Side-chain choices in a minibinder for a glyoxalase-family protein

The target belongs to the glyoxalase/bleomycin resistance protein/dioxygenase family. Its binding site combines loops, strands and helical segments, and a 69-residue minibinder meets it with two helices.

Target sequence: MIKGIFETHLNVTNLERSHHFYEKIVGLPHAYGQKERGNSFYWIGGAGNAMLGLWEKEPEQVQRQHFAFHVSLEDMKHAVTYLEDKGITTHNFLDDDIGELYVFGWMPAVSVYFTDPDGHSLEFISMLPDEAKPEMGMVPWSTWEKLHGRA

Starting binder: SREQRRRRQLAKIAGRRTTMAIAAVVLAIHDLENSGDDSGENQQTIQELKELLAQLNEIADELIKIIKQ

The predicted pose of the binder on its target:
């Protein structure tokens, strides 16, 4: 039956700018593009696994979207530094100033949020290797690590 | 609107503070559960903290609704 989401599309106002963002900053390998038709496609999770498609449109045709990329826990540990070294502002789920990311205890997963050049909301999310604890709700990552003897 | 932005900003401040309270209660429950104290008094305290945690999570959920409007 269904194995996952194979593809999603984003409308963007400047294809060259978004190409740079998704290929060089997010790190998605370029798969295919037709400049004359205003499109560009990228592999997610390796060739043949999933795709992101960009379509160049007028600003009034671009509505803010949200989606998340699954990343490894090892990459998540460095994700904020990686993005900010490339000039990308990051934020946690509450967009607050505690200086760390939140864990959703019911998954469990940790997430970081950022924005593409057109205002689309992006997220890196990584599953944690622990039993889900829905009763904890959302806690700082350091709290979750203390509970599991890793801090 | 300007009033909506102010409301969301105040909710973010409250949300952070509520999340910190949740973290503190979660850690306290963990410490009591791993203390080796099996007394009824200890079990009562753990239960009361779990009830407080549920209330804090409800407050956090309401604040998140305001933050995400």
């Amino acid at each position: 039956m269904i194995k996952g989401i194979f593809e999603t599309h984003l409308n963007v106002t400047n294809l060259e700018r978004s190409h740079h963002f998704y290929e060089k900053i997010v790190g998605l390998p370029h798969a295919y593009g037709q400049k004359e038709r205003g499109n560009s496609f990228y592999w997610i999770g390796g060739a043949g696994n999933a795709m992101l498609g960009l379509w160049e449109k007028e600003p009034e045709q671009v509505q803010r979207q949200h989606f998340a990329f699954h990343v490894s826990l090892e990459d998540m540990k460095h994700a904020v530094t990686y993005l900010e070294d490339k000039g990308i502002t990051t934020h946690n789920f509450l967009d607050d100033d505690i200086g760390e990311l939140y864990v959703f205890g019911w998954m469990p997963a940790v997430s970081v949020y950022f924005t593409d050049p057109d205002g689309h909301s992006l997220e890196f999310i990584s599953m944690l290797p622990d039993e889900a604890k829905p009763e904890m709700g959302m806690v700082p990552w350091s709290t979750w690590e203390k509970l599991h003897g890793r801090a | 609107s300007r009033e909506q932005r102010r409301r969301r900003q105040l909710a973010k401040i409250a949300g952070r503070r509520t999340t910190m309270a949740i973290a503190a209660v979660v850690l306290a429950i963990h410490d009591l559960e791993n203390s080796g104290d099996d007394s009824g008094e200890n079990q009562q305290t753990i239960q009361e903290l779990k009830e407080l945690l549920a209330q804090l999570n409800e407050i956090a959920d309401e604040l998140i609704k305001i933050i995400k409007q």

All structures here are computer models, and every effect on binding is predicted from them, not measured. Each trial alters the incumbent, the best design so far. Residues numbered up to 69 are the binder's, and those from 93 onward are the target's.

Trial 1. Problem: Ile22, on the binder's first helix, only grazes target Met136, Met138 and Val139. What follows from changing isoleucine 22 to lysine? Solution: The substitution is predicted to be beneficial and is kept. Lys22 hydrogen-bonds to the backbone of Met136 and Met138, probably because its long, amine-tipped chain reaches carbonyls that a hydrocarbon cannot satisfy.

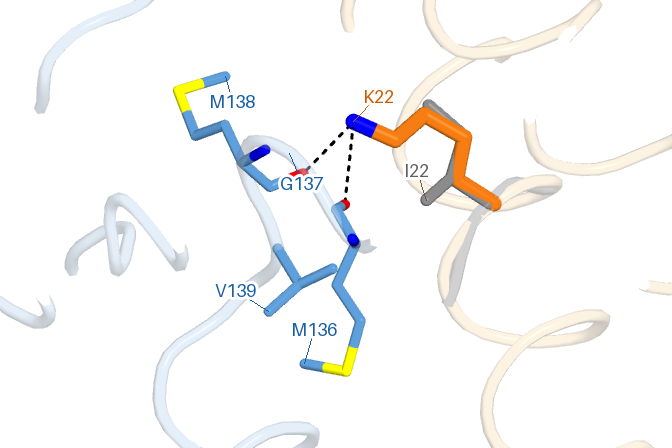
Isoleucine 22 to lysine beside target Met136, Met138 and Val139, with the old side chain gray, the new one orange and target residues blue. These views use one predicted model apiece and draw its polar contacts as dashes; the description keeps to bonds found in a majority of the models.

Trial 2. Problem: Ile64, on the second helix, rests against target Phe93. How does isoleucine 64 to leucine fare? Solution: It is predicted to be deleterious, so Ile64 stays. Leucine still meets Phe93, but Arg16 loses Asp96, and Met20 loses Ile98 and Pro140. The different branching may shift how the binder sits.

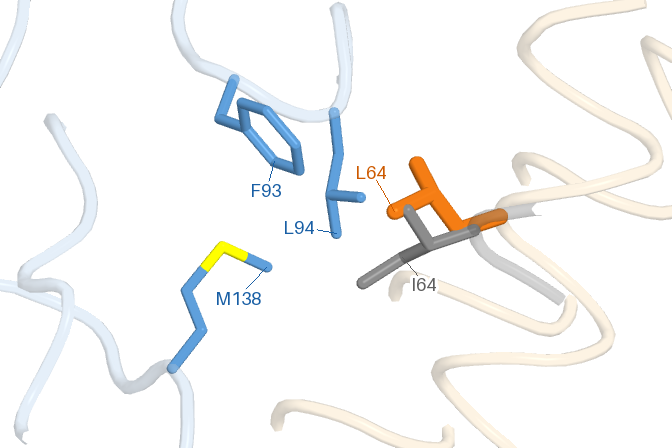
Isoleucine 64 to leucine, with target Phe93, Leu94 and Met138.

Trial 3. Problem: Alongside Ile64, Lys68 also lies against Phe93 and hydrogen-bonds to its backbone. What about isoleucine 64 to valine with lysine 68 to glutamine? Solution: The pair is predicted to be deleterious and is dropped. Val64 retains Phe93, but Gln68 scarcely reaches it and lacks the hydrogen bond. Arg16 gains packing with Asp97, while Met20 again loses both partners. Shorter side chains may hold Phe93 less well, though neither is tested alone.

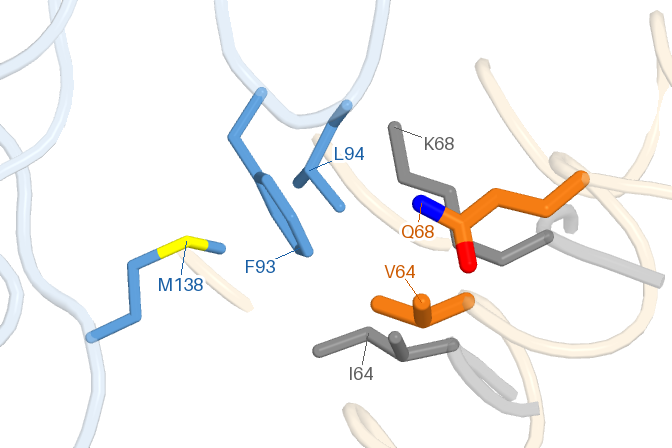
Isoleucine 64 to valine and lysine 68 to glutamine, near target Phe93.

Trial 4. Problem: Lys22 bonds to the backbone of Met136 and Met138. What does lysine 22 to arginine do? Solution: The prediction is strongly deleterious, and lysine remains. Arginine bonds to the same residues, but the Arg16–Asp96 and Met20–Pro140 contacts disappear. Its broader tip may fit poorly, although the contacts do not explain so large a penalty.

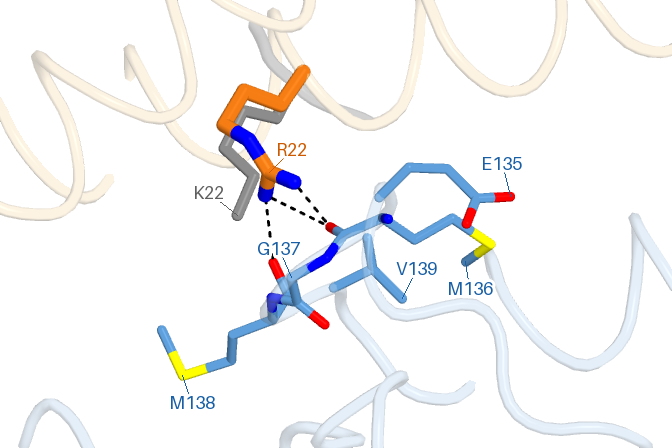
Lysine 22 to arginine, with target Glu135 through Val139.

Trial 5. Problem: On the first helix, Lys12 packs and forms a salt bridge with target Asp95, and Gly15 skims Leu94. What comes of lysine 12 to arginine with glycine 15 to methionine? Solution: Together they are predicted to be deleterious, leaving the incumbent unchanged. Met15 settles against Leu94, but Arg12 loses the salt bridge, and Arg16 and Met20 shed contacts. The added packing apparently fails to repay those losses.

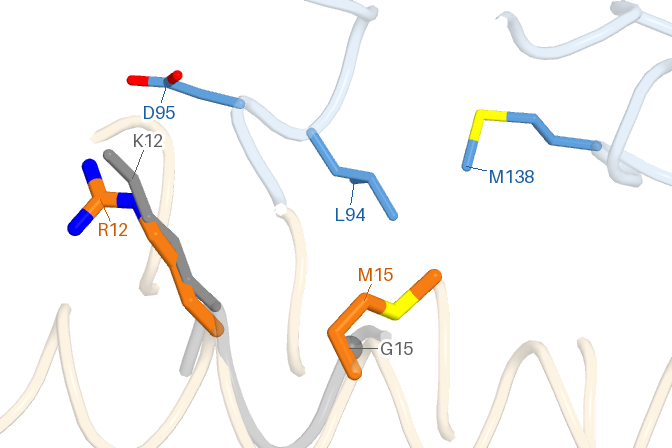
Lysine 12 to arginine and glycine 15 to methionine, near target Leu94 and Asp95.

Trial 6. Problem: Thr18 has no stable target partner, and Thr19 leans on target Tyr102. What is the effect of threonine 18 to valine with threonine 19 to valine? Solution: A beneficial effect is predicted, and both carry forward. Val19 now meets Pro140 as well as Tyr102, while Val18 stays out of contact. Exchanging hydroxyl for methyl plausibly suits this nonpolar patch, but the credit cannot be divided.

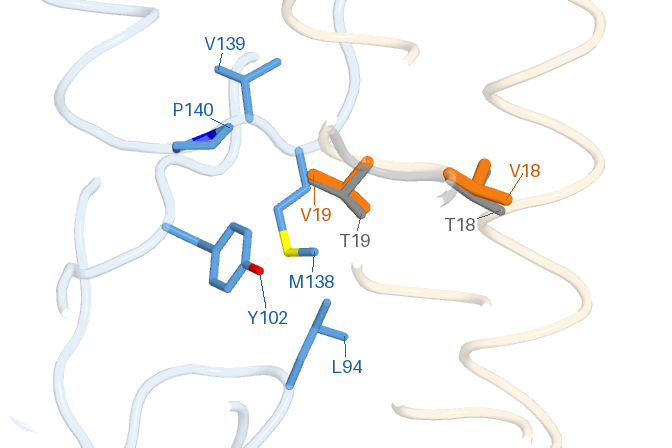
Threonine 18 to valine and threonine 19 to valine, near target Tyr102 and Pro140.

Trial 7. Problem: Along the first helix, Arg16 touches Ile98, Val19 touches Tyr102 and Pro140, Val26 touches Met136 and Leu147, and His30 touches Leu147. What happens with arginine 16 to leucine, valine 19 to leucine, valine 26 to alanine and histidine 30 to tyrosine? Solution: This set is predicted to be strongly deleterious and is discarded. Leu19 trades Pro140 for Met138, the other three keep their partners, Leu53 gains Met136, and Leu27 loses Thr143. Changing so many side-chain sizes may spoil the fit, but no single cause stands out.

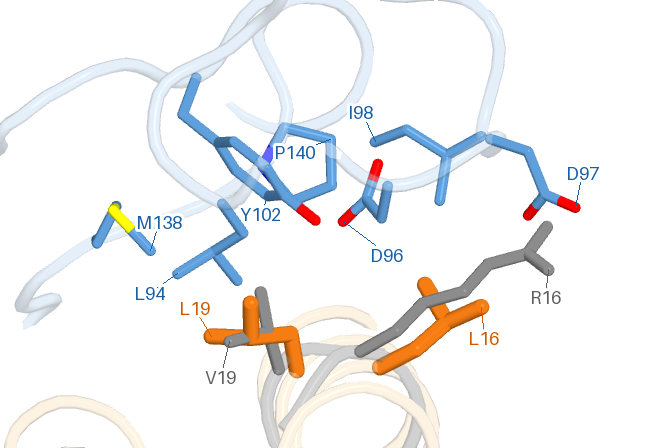
Arginine 16 to leucine and valine 19 to leucine, near target Ile98, Tyr102, Met138 and Pro140.

Trial 8. Problem: Gly15 and the second helix's Leu53 brush Leu94 and Glu135 respectively, Leu27 nestles against Thr143, Lys146 and Leu147, and Lys68 holds Phe93. How do glycine 15 to threonine, leucine 27 to alanine, leucine 53 to isoleucine and lysine 68 to alanine perform together? Solution: They are rejected, being predicted to be strongly deleterious. Thr15 packs against Leu94 and Ile53 remains marginal, but neither alanine keeps a stable contact. Losing two anchors at once is the likely cost.

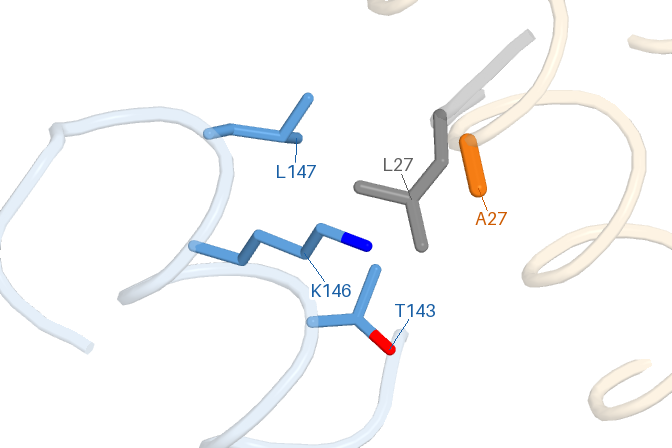
Leucine 27 to alanine, with target Thr143, Lys146 and Leu147.

Trial 9. Problem: Leu53 sits at the fringe of Glu135. What results from leucine 53 to proline? Solution: It is predicted to be neutral, and leucine stays. Pro53 is equally peripheral, and Val19 picks up Met138. Proline usually strains a helix, yet no clear penalty appears, and leucine seems to contribute little here.

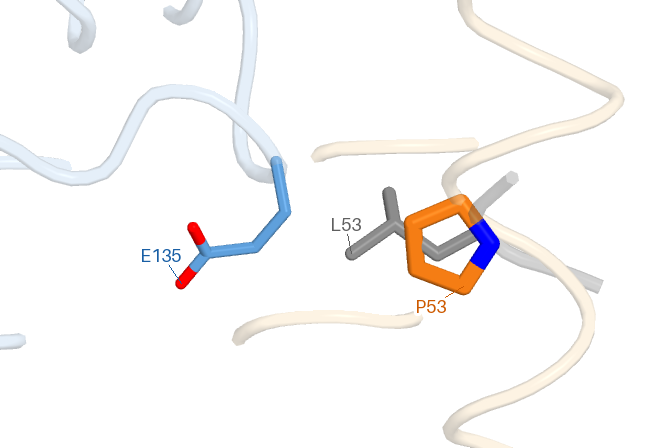
Leucine 53 to proline beside target Glu135.

Trial 10. Problem: Ala21 has no lasting target contact, Lys22 bonds to the Met136 and Met138 backbone, Val26 meets Met136 and Leu147, and Leu53 grazes Glu135. What about alanine 21 to leucine, lysine 22 to isoleucine, valine 26 to alanine and leucine 53 to tyrosine? Solution: The combination is predicted to be strongly deleterious and is abandoned. The model cannot place the binder reliably, so its contacts are unknown. Undoing trial 1 plausibly contributes.

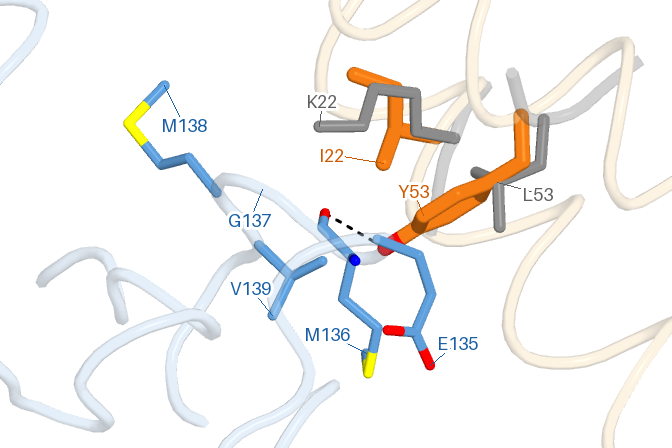
Lysine 22 to isoleucine and leucine 53 to tyrosine, with target Glu135 through Val139.

Trial 11. Problem: Arg16 lies against Ile98, while Ala60 on the second helix has no consistent target partner. What do arginine 16 to asparagine and alanine 60 to leucine achieve? Solution: The pair is predicted to be beneficial and becomes the incumbent. Asn16 packs against Asp96 and hydrogen-bonds to it and to Tyr102, and Leu60 just reaches Met138. Either the polar bonds or the added nonpolar bulk could be responsible.

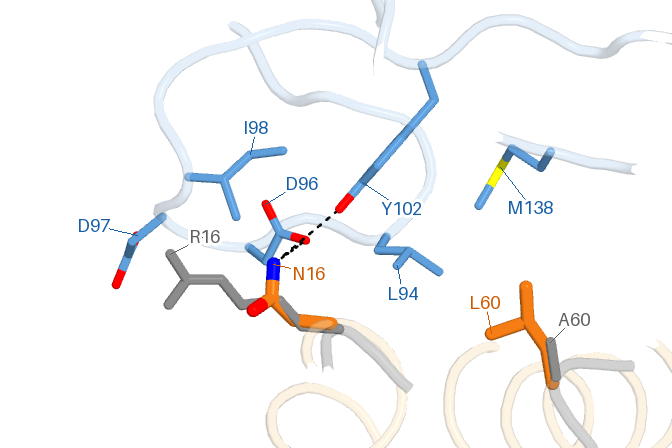
Arginine 16 to asparagine and alanine 60 to leucine, near target Asp96, Tyr102 and Met138.

Trial 12. Problem: Val19 covers Tyr102 and Pro140, and His30 adjoins Leu147. How does valine 19 to alanine with histidine 30 to leucine compare? Solution: A deleterious result is predicted, so neither is kept. Ala19 retains only Tyr102. Leu30 meets Leu147, but Val26 and Leu27 lose it. New contacts form (Ala23–Pro140, Val26–Thr143, Leu53–Met136), suggesting a shifted, less favorable fit.

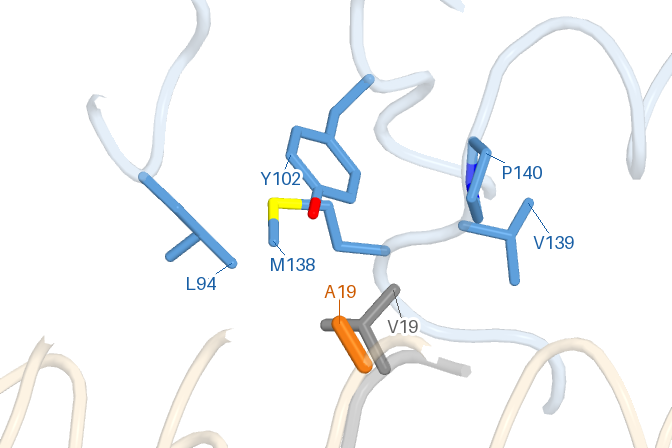
Valine 19 to alanine, near target Tyr102 and Pro140.

Trial 13. Problem: Asn16 hydrogen-bonds to Asp96 and Tyr102. What follows from asparagine 16 to arginine? Solution: The change is predicted to be neutral, and Asn16 stays. Arg16 packs against Asp96 and forms a salt bridge with Asp97, apparently an even trade. This points to Leu60 as the source of the gain in trial 11, despite its light contact.

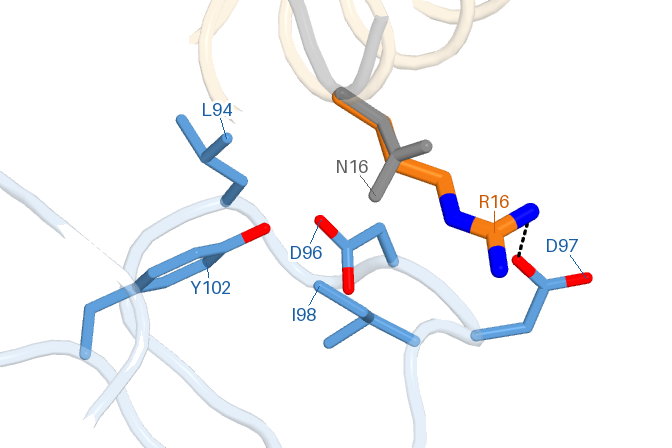
Asparagine 16 to arginine, near target Asp96, Asp97 and Tyr102.

Trial 14. Problem: Lys22 bonds to the Met136 and Met138 backbone, and Val26 sits against Met136 and Leu147. What comes of lysine 22 to methionine with valine 26 to phenylalanine? Solution: These are predicted to be strongly deleterious, and the incumbent stands. Phe26 adds Lys133, but Met22 hardly reaches Met136, and Asn16 loses Asp96. Methionine's inability to replace lysine's hydrogen bonds is a likely factor, though the bulky ring may contribute.

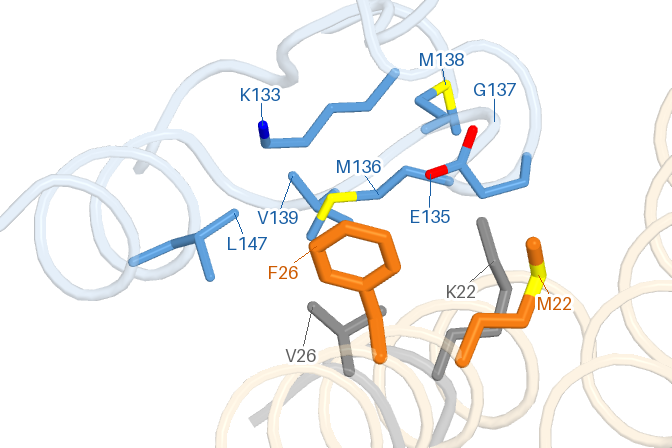
Lysine 22 to methionine and valine 26 to phenylalanine, near target Lys133, Met136, Met138 and Leu147.

Trial 15. Problem: Leu10 and Leu32, on the first helix, make no stable target contact, Asn16 bonds to Asp96 and Tyr102, and Leu53 skims Glu135 and Met136. What happens with leucine 10 to glycine, asparagine 16 to arginine, leucine 32 to lysine and leucine 53 to arginine? Solution: The set is predicted to be beneficial, and all four are adopted. Arg53 packs against Glu135 and hydrogen-bonds to its backbone, while Arg16 meets Asp96 and Ile98 and pairs with Asp97. Ala23 gains Pro140 as Val19 exchanges it for Met138. Gly10 and Lys32 stay clear of the target. Since Arg16 alone is neutral, Arg53 is a plausible, unproven source of the gain.

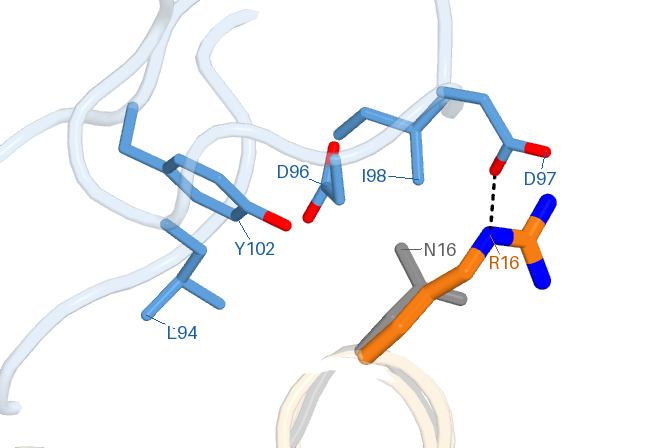
Asparagine 16 to arginine, near target Asp96, Asp97 and Ile98.

Trial 16. Problem: Arg16 engages Asp96, Asp97 and Ile98, and His30 touches Leu147. How does arginine 16 to tyrosine with histidine 30 to tyrosine fare? Solution: The prediction is strongly deleterious, and the pair is dropped. No trustworthy binding arrangement emerges, so the cause is uncertain. Tyrosine cannot make the Asp97 salt bridge, and either ring might crowd the interface.

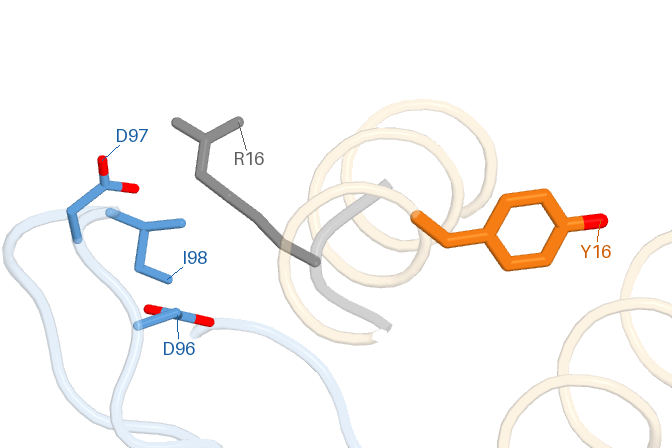
Arginine 16 to tyrosine, overlaid on the earlier design's pose, with target Asp96, Asp97 and Ile98.

The best design is that of trial 15, predicted to be far better than the start and with a confidently modelled interface. It carries Gly10, Val18, Val19, Lys22, Lys32, Arg53 and Leu60.

Final binder: SREQRRRRQGAKIAGRRVVMAKAAVVLAIHDKENSGDDSGENQQTIQELKELRAQLNEILDELIKIIKQ

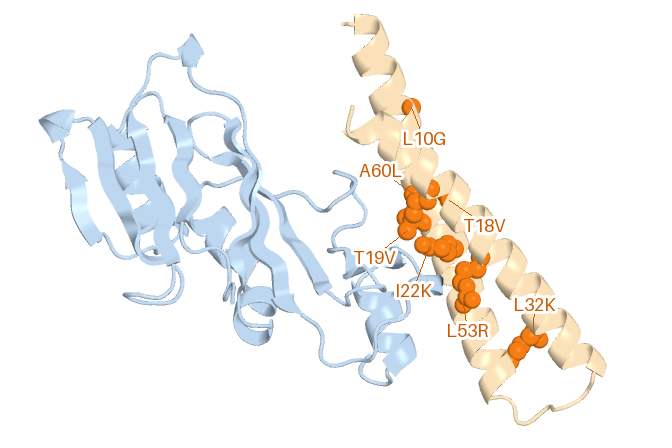
The final complex, with the target pale blue, the binder pale orange and side chains that differ from the start as orange spheres.

Against this target, the predictions favor nonpolar packing supported by well-placed hydrogen-bond donors. The clearest preference is lysine at binder position 22, bonding to the backbone of target Met136 and Met138. The acidic Asp95–Asp97 loop suits Lys12 and either arginine or asparagine at 16. Val19 and Ala23 cover Tyr102, Met138, Pro140 and Thr143, while Val26, Leu27 and His30 gather around Leu147. On the second helix, the favored design has Arg53 and Asn57 bonding to the Glu135 backbone, leucine at 60, and Ile64 and Lys68 against Phe93.

The predictions argue against arginine at 22 and leucine at 64, so even conservative substitutions need checking. On weaker evidence from combined changes, they also disfavor nonpolar residues at 16 or 22, aromatic rings at 16, 26 or 30, arginine at 12, and shorter side chains at 19, 26, 27 or 68.